Side-chain swaps in a minibinder against a Photobacterium DUF6916 protein

The target is a DUF6916 domain-containing protein from Photobacterium.

Target sequence: MSKNPMSMDNVQKLVGEQVKVFDHMGHEAEFTVSKVTPQPRHGFDDLGRFIEHFIITFQGDGSTHFPDGHYHFKHPKLGEVELHVIHKHDHDYEVLVETELVIGQIG

Starting minibinder sequence: GPIRYVPQTGRLPLPDEDNPDVIEDVDVTYPKPAVSSNYEVTAEFEFRGRRYRLTVTRRGNRFIFVVRRIQ

Structure prediction before any mutation:
């Protein structure tokens, strides 16, 4: 449905692929997109707004530790995007994404 | 420092106001800061003879797309 690079549909197509991740010093690593998990609010809400709400789980390559923070991601299917990453344990990292589409006369 | 903007295309499922049961995907191109995770940008577009404004607000990993008819 959506061509938004950060849509759940687009990111699900990346499962199993590697993305480039850069820290604030420009050091490069690769994360593998291991899964995409929709969260309870994903879908239409009571007001008819479409909400994407999902977690992207990444497996790091073990070359360096990425503490919680903002990192620059690059991949041909994502383009370039800065994302807030949470380190879970071992080399697992998560990004929580929420996207809301509101259609109508607002403001 | 100055913010560099790049074009980004989003595909929006929009109802036809003359036939609201019909939903069409509309490609809208808007400016996006290249590396910022905190922004609000707008674009105007036409769909079936009407003008609309898309506002894209980003706060961290939260993205809000608001479409409003303006003509």
């Amino acid at each position: 449905m959506s061509k938004n690079p950060m849509s759940m549909d687009n990111v699900q197509k990346l499962v199993g692929e590697q993305v480039k991740v850069f820290d604030h010093m420009g050091h490069e690593a690769e994360f593998t997109v291991s899964k995409v998990t929709p969260q309870p609010r994903h879908g239409f809400d009571d007001l008819g707004r479409f909400i994407e709400h999902f977690i992207i789980t990444f497996q790091g390559d073990g070359s360096t530790h990425f503490p919680d923070g903002h990192y620059h991601f690059k991949h041909p299917k994502l383009g370039e995007v800065e994302l807030h990453v949470i380190h879970k344990h071992d080399h697992d990292y998560e990004v929580l994404v929420e996207t809301e589409l509101v259609i109508g006369q607002i403001g | 420092g100055p913010i560099r903007y790049v074009p980004q295309t989003g595909r929006l499922p929009l109802p036809d106001e003359d036939n609201p049961d019909v939903i069409e995907d509309v490609d809208v191109t808007y400016p996006k800061p290249a590396v910022s995770s905190n922004y609000e940008v707008t674009a105007e577009f036409e769909f079936r003879g009407r003008r609309y404004r898309l506002t894209v607000t980003r706060r961290g990993n939260r993205f809000i797309f608001v479409v409003r008819r303006i003509q």

None of these binders has been made or tested, so every structure and binding effect is a prediction.

1. After swapping P to M at position 13 of the starting binder, the modelled interface is plausibly as stable as before. In the binder's first strand, P13 rests against target L101, whereas methionine finds no lasting partner. The binder shifts, losing contact between its P15 and target I103 but bringing its A34 against target E80, among other changes. These gains and losses may offset each other. The starting sequence remains the working design, the one on which new swaps are made.

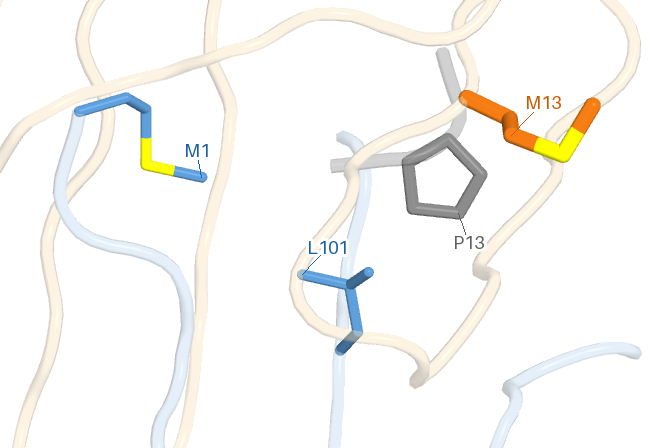
P to M at position 13, with the old side chain in gray, the new one in orange, and target M1 and L101 in blue. Here and below, any dashes link polar atoms that lie close in one sampled model; the discussion ignores those that don't recur across predictions.

2. Swapping R to I at position 69 is predicted to neither help nor hurt binding. This fifth-strand residue only grazes the target, at G104 and Q105 as arginine and at Q105 and I106 as isoleucine. With so little contact, charge and hydrophobicity seem to matter little here, and R69 stays.

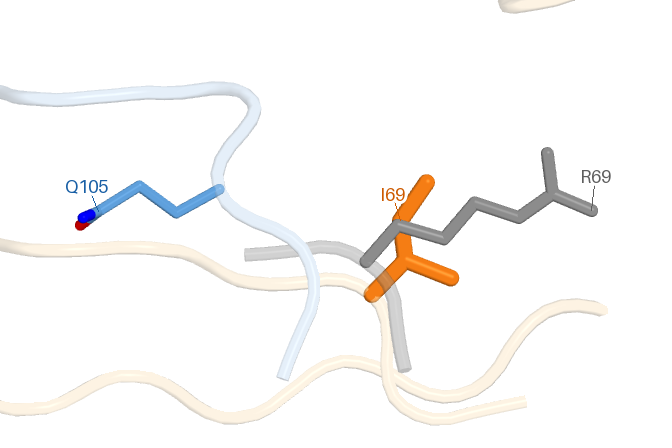
R to I at position 69, shown with target Q105.

3. The variant with S to A at position 36 is modelled as neither a stronger nor a weaker binder. Both small side chains sit in a binder loop and just brush target E82. The serine hydroxyl apparently contributes little, and the swap is not kept.

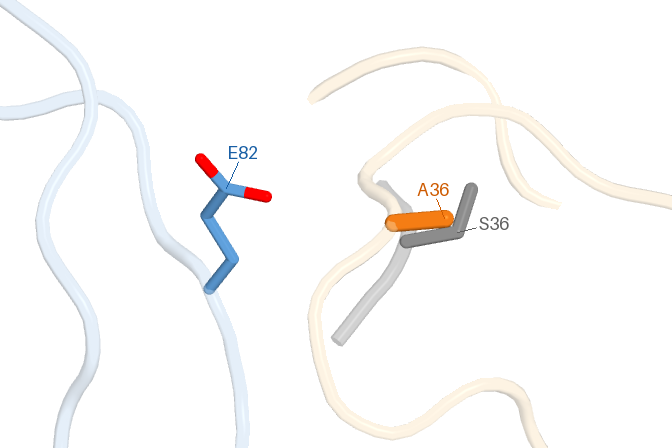
S to A at position 36, beside target E82.

4. The variant combining D to M at position 25 with A to D at position 34 is predicted to bind less strongly. Beforehand, the binder's second-strand D25 has no persistent target contact, and its loop residue A34 lies at the fringe of target H72 and E80. Afterward, the binder cannot be placed reliably. An aspartate near target E80 could be repelled, but neither swap is tried alone, so the blame cannot be assigned. Both are dropped.

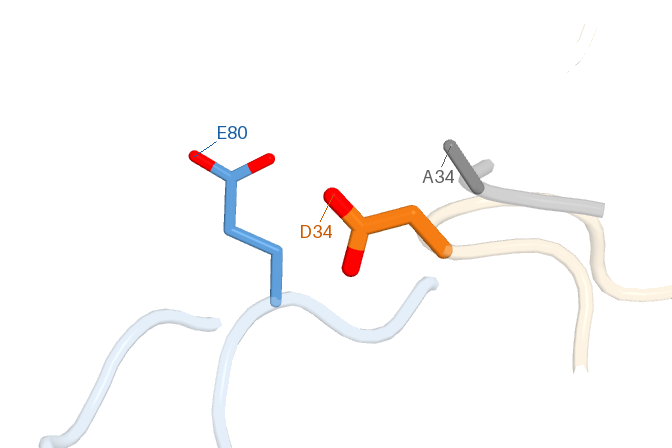
A to D at position 34, shown with target E80.

5. With F to L at position 63, binding is expected to be looser than in the working design. The binder's F63 lies in the fifth strand, pairing its backbone with target E98 and E100 while its ring nestles against target M6, V97 and T99. The leucine variant has no dependable bound arrangement. Leucine is also hydrophobic, so the size and flat shape of the ring may be what this patch needs. F63 stays.

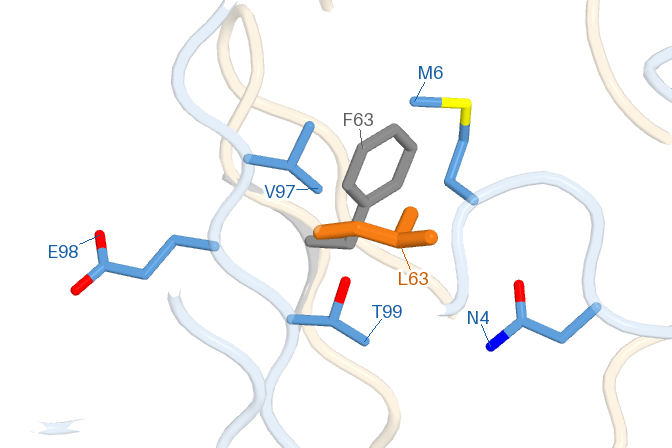
F to L at position 63, among target N4, M6, V97, E98 and T99.

6. After F to V at position 65, the modelled interface is plausibly less stable. The binder's F65 continues the strand pairing, with backbone hydrogen bonds to target E100 and V102, and lays its ring on target T99 and L101. With valine, the binder's placement becomes uncertain. A short, branched side chain may be unable to cover that surface, even though valine generally suits strands. The swap is discarded.

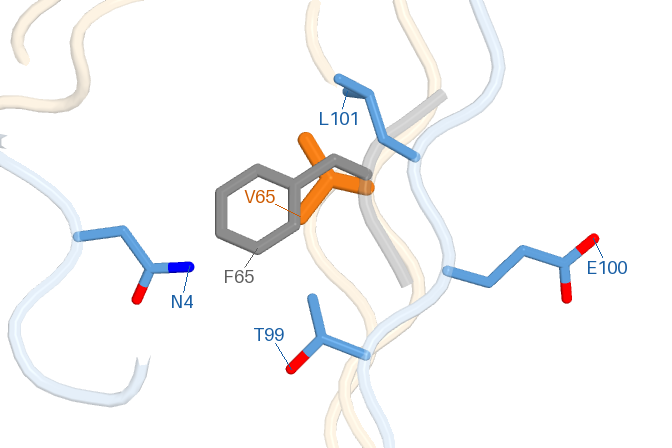
F to V at position 65, with target N4, T99, E100 and L101.

7. Swapping T to E at position 9 has no clear effect on predicted binding. In the binder's first strand, threonine scarcely reaches target K3, while glutamate forms a salt bridge with it. Charged groups give up favorable interactions with water when they pair, which may explain why the new bridge brings no net benefit. The working design keeps T9.

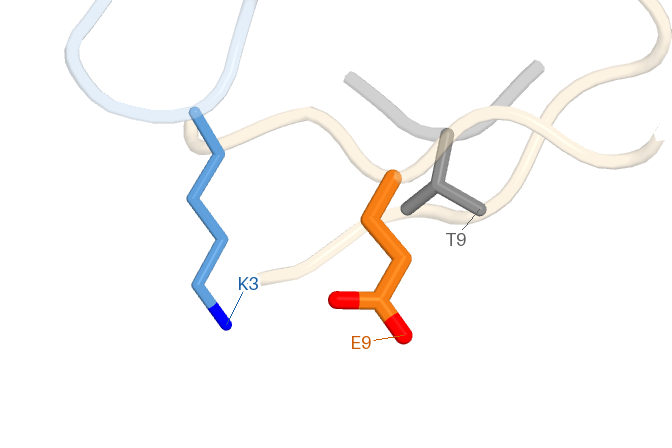
T to E at position 9, next to target K3.

8. Built from the working design, the variant with A to N at position 34 is predicted to be neither stronger nor weaker. Alanine skims target H72 and E80, and asparagine skims only E80. The loop thus seems to have room for a neutral side chain about the size of aspartate, so bulk at this position is an unlikely explanation for variant 4. A34 is retained.

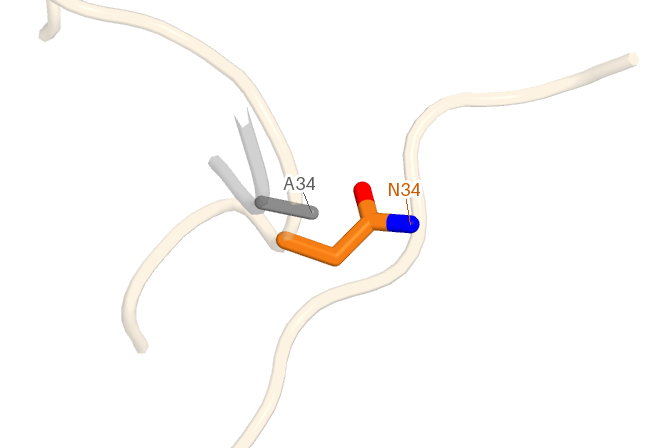
A to N at position 34, with no target residue near enough to be drawn.

9. The variant with G to Q at position 10 is predicted to bind more strongly. Glycine in the binder's first strand makes no lasting contact, but glutamine's amide can donate and accept hydrogen bonds, and the new residue bonds to target N4. Binder T9 also settles against target K3 and binder V67 against target I103, while binder P15 leaves I103. The added bond plausibly helps secure the target's N-terminal loop. This variant becomes the working design.

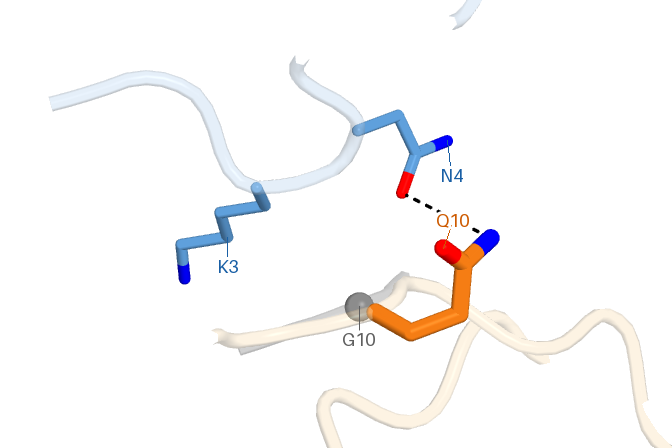
G to Q at position 10, with target K3 and N4.

10. With V to R at position 35, binding is expected to be tighter than in the working design. Both versions of this loop residue lean on target H72. Arginine is longer and more polar, which might suit the site, but the contact is of the same kind and does not explain the gain. R35 is carried forward with Q10.

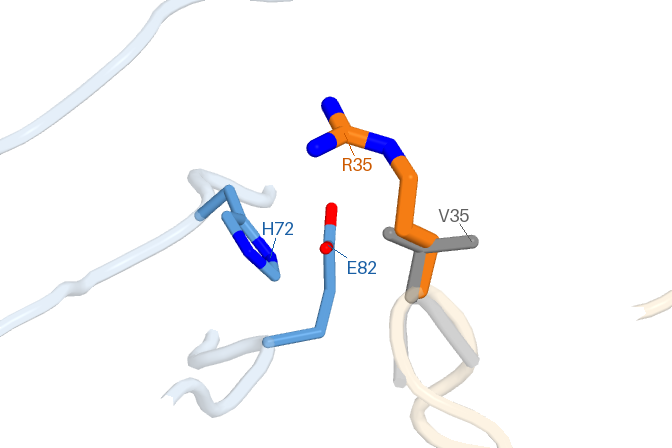
V to R at position 35, with target H72 and E82.

11. After K to Y at position 32 together with F to H at position 65, the modelled interface is plausibly more stable. In the binder's second strand, Y32 preserves lysine's hydrogen bond to the backbone of target E80 and adds packing against that residue. Binder H65 keeps the strand pairing and the contact with target L101, trading packing on target T99 for a further hydrogen bond to the backbone of target E100. Elsewhere, binder T9 gains a backbone bond with target N4, while binder S37 loses its bond to target H70. Both new rings combine packing with hydrogen bonding, but the gain belongs to the pair, and both enter the working design.

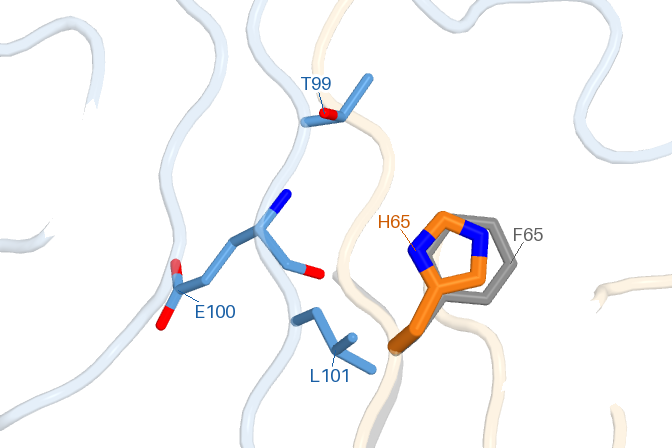
F to H at position 65, with target T99, E100 and L101.

12. Swapping P to F at position 20 is predicted to hurt binding greatly. Neither side chain in this binder loop holds on to the target, so direct contacts offer no explanation. Farther away, binder T9 and R11 lose their backbone hydrogen bonds to target N4, although binder R69 gains contact with target I106. Proline restricts the backbone and may help the loop position the first strand. P20 stays.

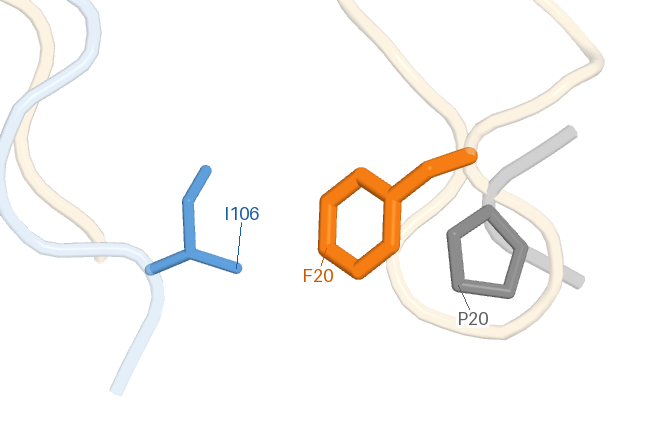
P to F at position 20, shown with target I106.

13. The variant with R to G at position 35 and I to T at position 64 is modelled as a much weaker binder. In the working design, R35 lies against target H72 and fifth-strand I64 against target E100, but the variant yields no trustworthy complex. Glycine removes a side chain and loosens a loop, while threonine offers less nonpolar surface than isoleucine. Either or both could be responsible, and neither is kept.

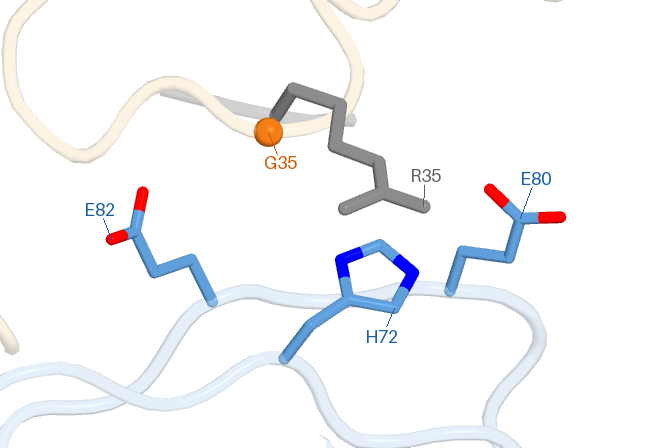
R to G at position 35, with target H72, E80 and E82.

14. The variant with F to V at position 63 and V to T at position 67 is predicted to bind far less strongly. Both fifth-strand positions keep their backbone hydrogen bonds to the target. However, binder V63 loses the packing on target M6, V97 and T99, and binder T67 loses that on target I103. The salt bridge from binder R62 to target E98 also disappears. The two effects cannot be separated, but they suggest that strand pairing needs support from side-chain packing. Both swaps are rejected.

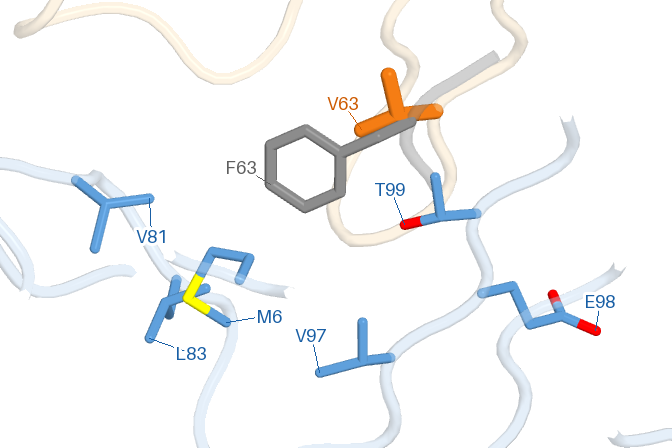
F to V at position 63, among target M6, V81, L83, V97, E98 and T99.

15. With F to Y at position 63, binding is expected to be much looser than in the working design. Tyrosine retains the backbone pairing and the contacts with target M6 and T99 but no longer meets target V97. Binder T9 also loses its hold on target K3 and N4. Tyrosine adds only a hydroxyl, which this largely nonpolar patch may have no room or partner for. Taken with the leucine result, this points to a close fit around F63, which stays.

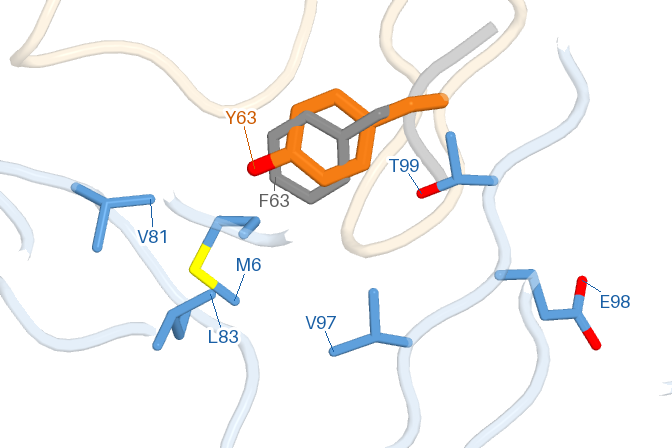
F to Y at position 63, among target M6, V81, L83, V97, E98 and T99.

16. After Y to A at position 32, the modelled interface is plausibly far less stable. Alanine loses both the packing on target E80 and the hydrogen bond to its backbone. New bonds from binder A34 to target H72 and from binder S37 to target H70 apparently fail to compensate. This supports keeping a side chain long enough to reach E80, though it does not show that tyrosine caused the gain over lysine in variant 11. Y32 is retained.

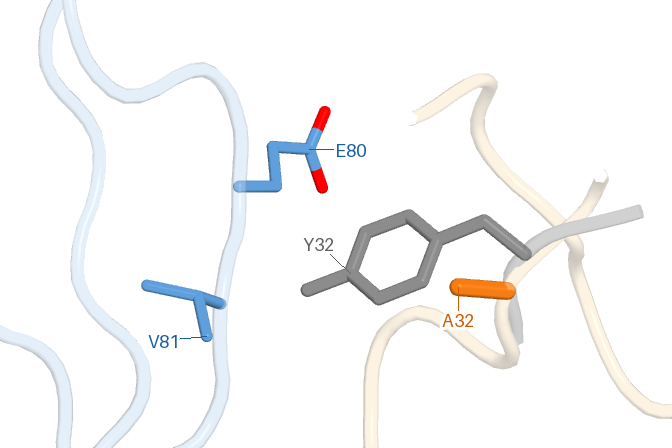
Y to A at position 32, with target E80 and V81.

17. Swapping R to E at position 62 sharply reduces predicted binding. In the binder's fifth strand, R62 forms a salt bridge with target E98, and glutamate puts a negative charge beside that same acid. Binder V67 also loses contact with target I103. Turning attraction into repulsion is the likeliest cause, and the working design keeps R62.

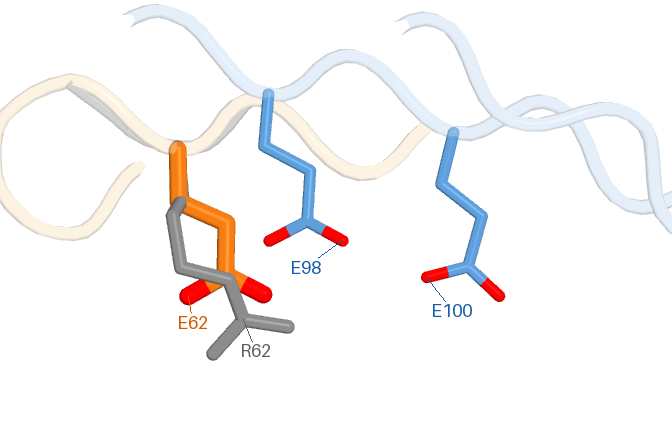
R to E at position 62, with target E98 and E100.

18. The variant with R to N at position 35 is computed to be neither stronger nor weaker than the working design. Arginine rests on target H72 but also sits near the like-charged target K74. Asparagine does neither and only brushes target E82. Lost packing may be balanced by relief from repulsion, so arginine itself seems dispensable. With no clear gain, R35 stays.

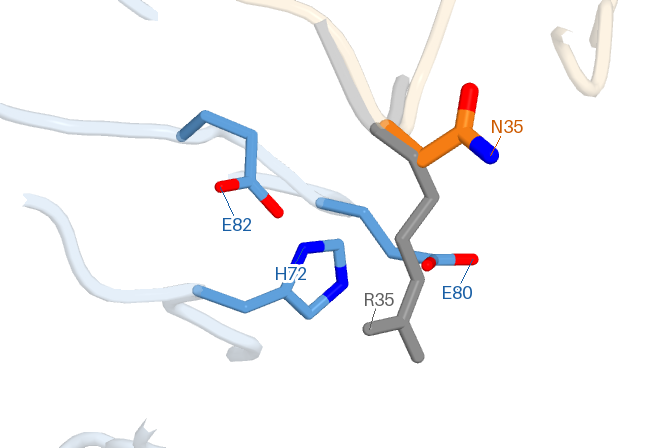
R to N at position 35, with target H72, E80 and E82.

19. The variant with V to Y at position 67 is predicted to bind much less strongly. The backbone still pairs with target V102 and G104, but the large ring lies on target L101, whereas valine meets target I103. The binder's first strand also rearranges: its R11 gains backbone pairing with target S2 and N4, while its Q8 and T9 lose their contacts. Tyrosine may be too bulky to preserve the original fit, and the swap is dropped.

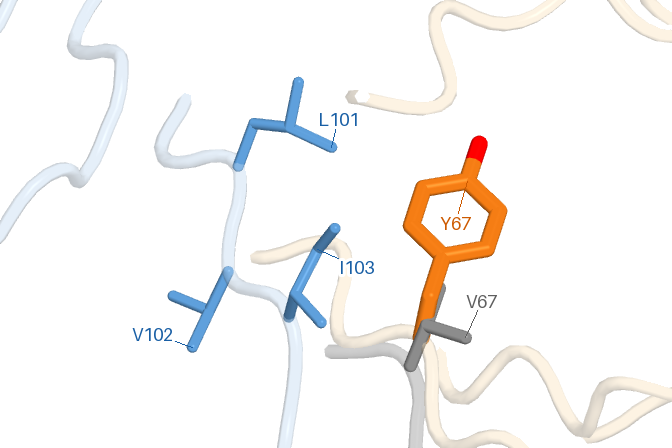
V to Y at position 67, with target L101, V102 and I103.

The best design overall is variant 11, which carries G to Q at position 10, K to Y at position 32, V to R at position 35 and F to H at position 65. It is predicted to bind far better than the starting design, and its interface is modelled with confidence.

Final sequence: GPIRYVPQTQRLPLPDEDNPDVIEDVDVTYPYPARSSNYEVTAEFEFRGRRYRLTVTRRGNRFIHVVRRIQ

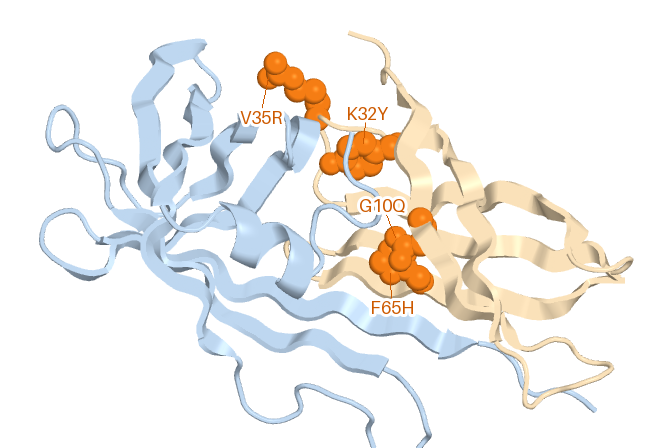
The whole final complex, with the target in pale blue, the binder in pale orange and the side chains that differ from the start as orange spheres.

For this target, the predictions favor a binder strand that pairs with the target backbone from E98 to G104 and supports the pairing with well-fitted side chains. On the binder, that means a positive residue at 62 facing target E98, phenylalanine at 63 against target M6, V97 and T99, and a compact hydrophobic residue such as valine at 67 against target I103. Binder position 65 appears to want a ring over target L101, with histidine serving well alongside Y32.

Around that strand, the predictions favor glutamine at binder position 10 to hydrogen bond with target N4, and a long hydrogen-bonding side chain such as tyrosine at 32 to reach target E80. Polar arginine and asparagine do about equally well at 35, and proline is worth keeping at 20 although it has no lasting target contact.

The predictions argue against a negative charge at binder position 62, a smaller or hydroxyl-bearing side chain at 63, valine at 65, a bulky ring at 67 and alanine at 32. The paired swaps at 25 and 34, at 35 and 64, and at 63 and 67 are also disfavored, though the cost of each swap alone is unresolved.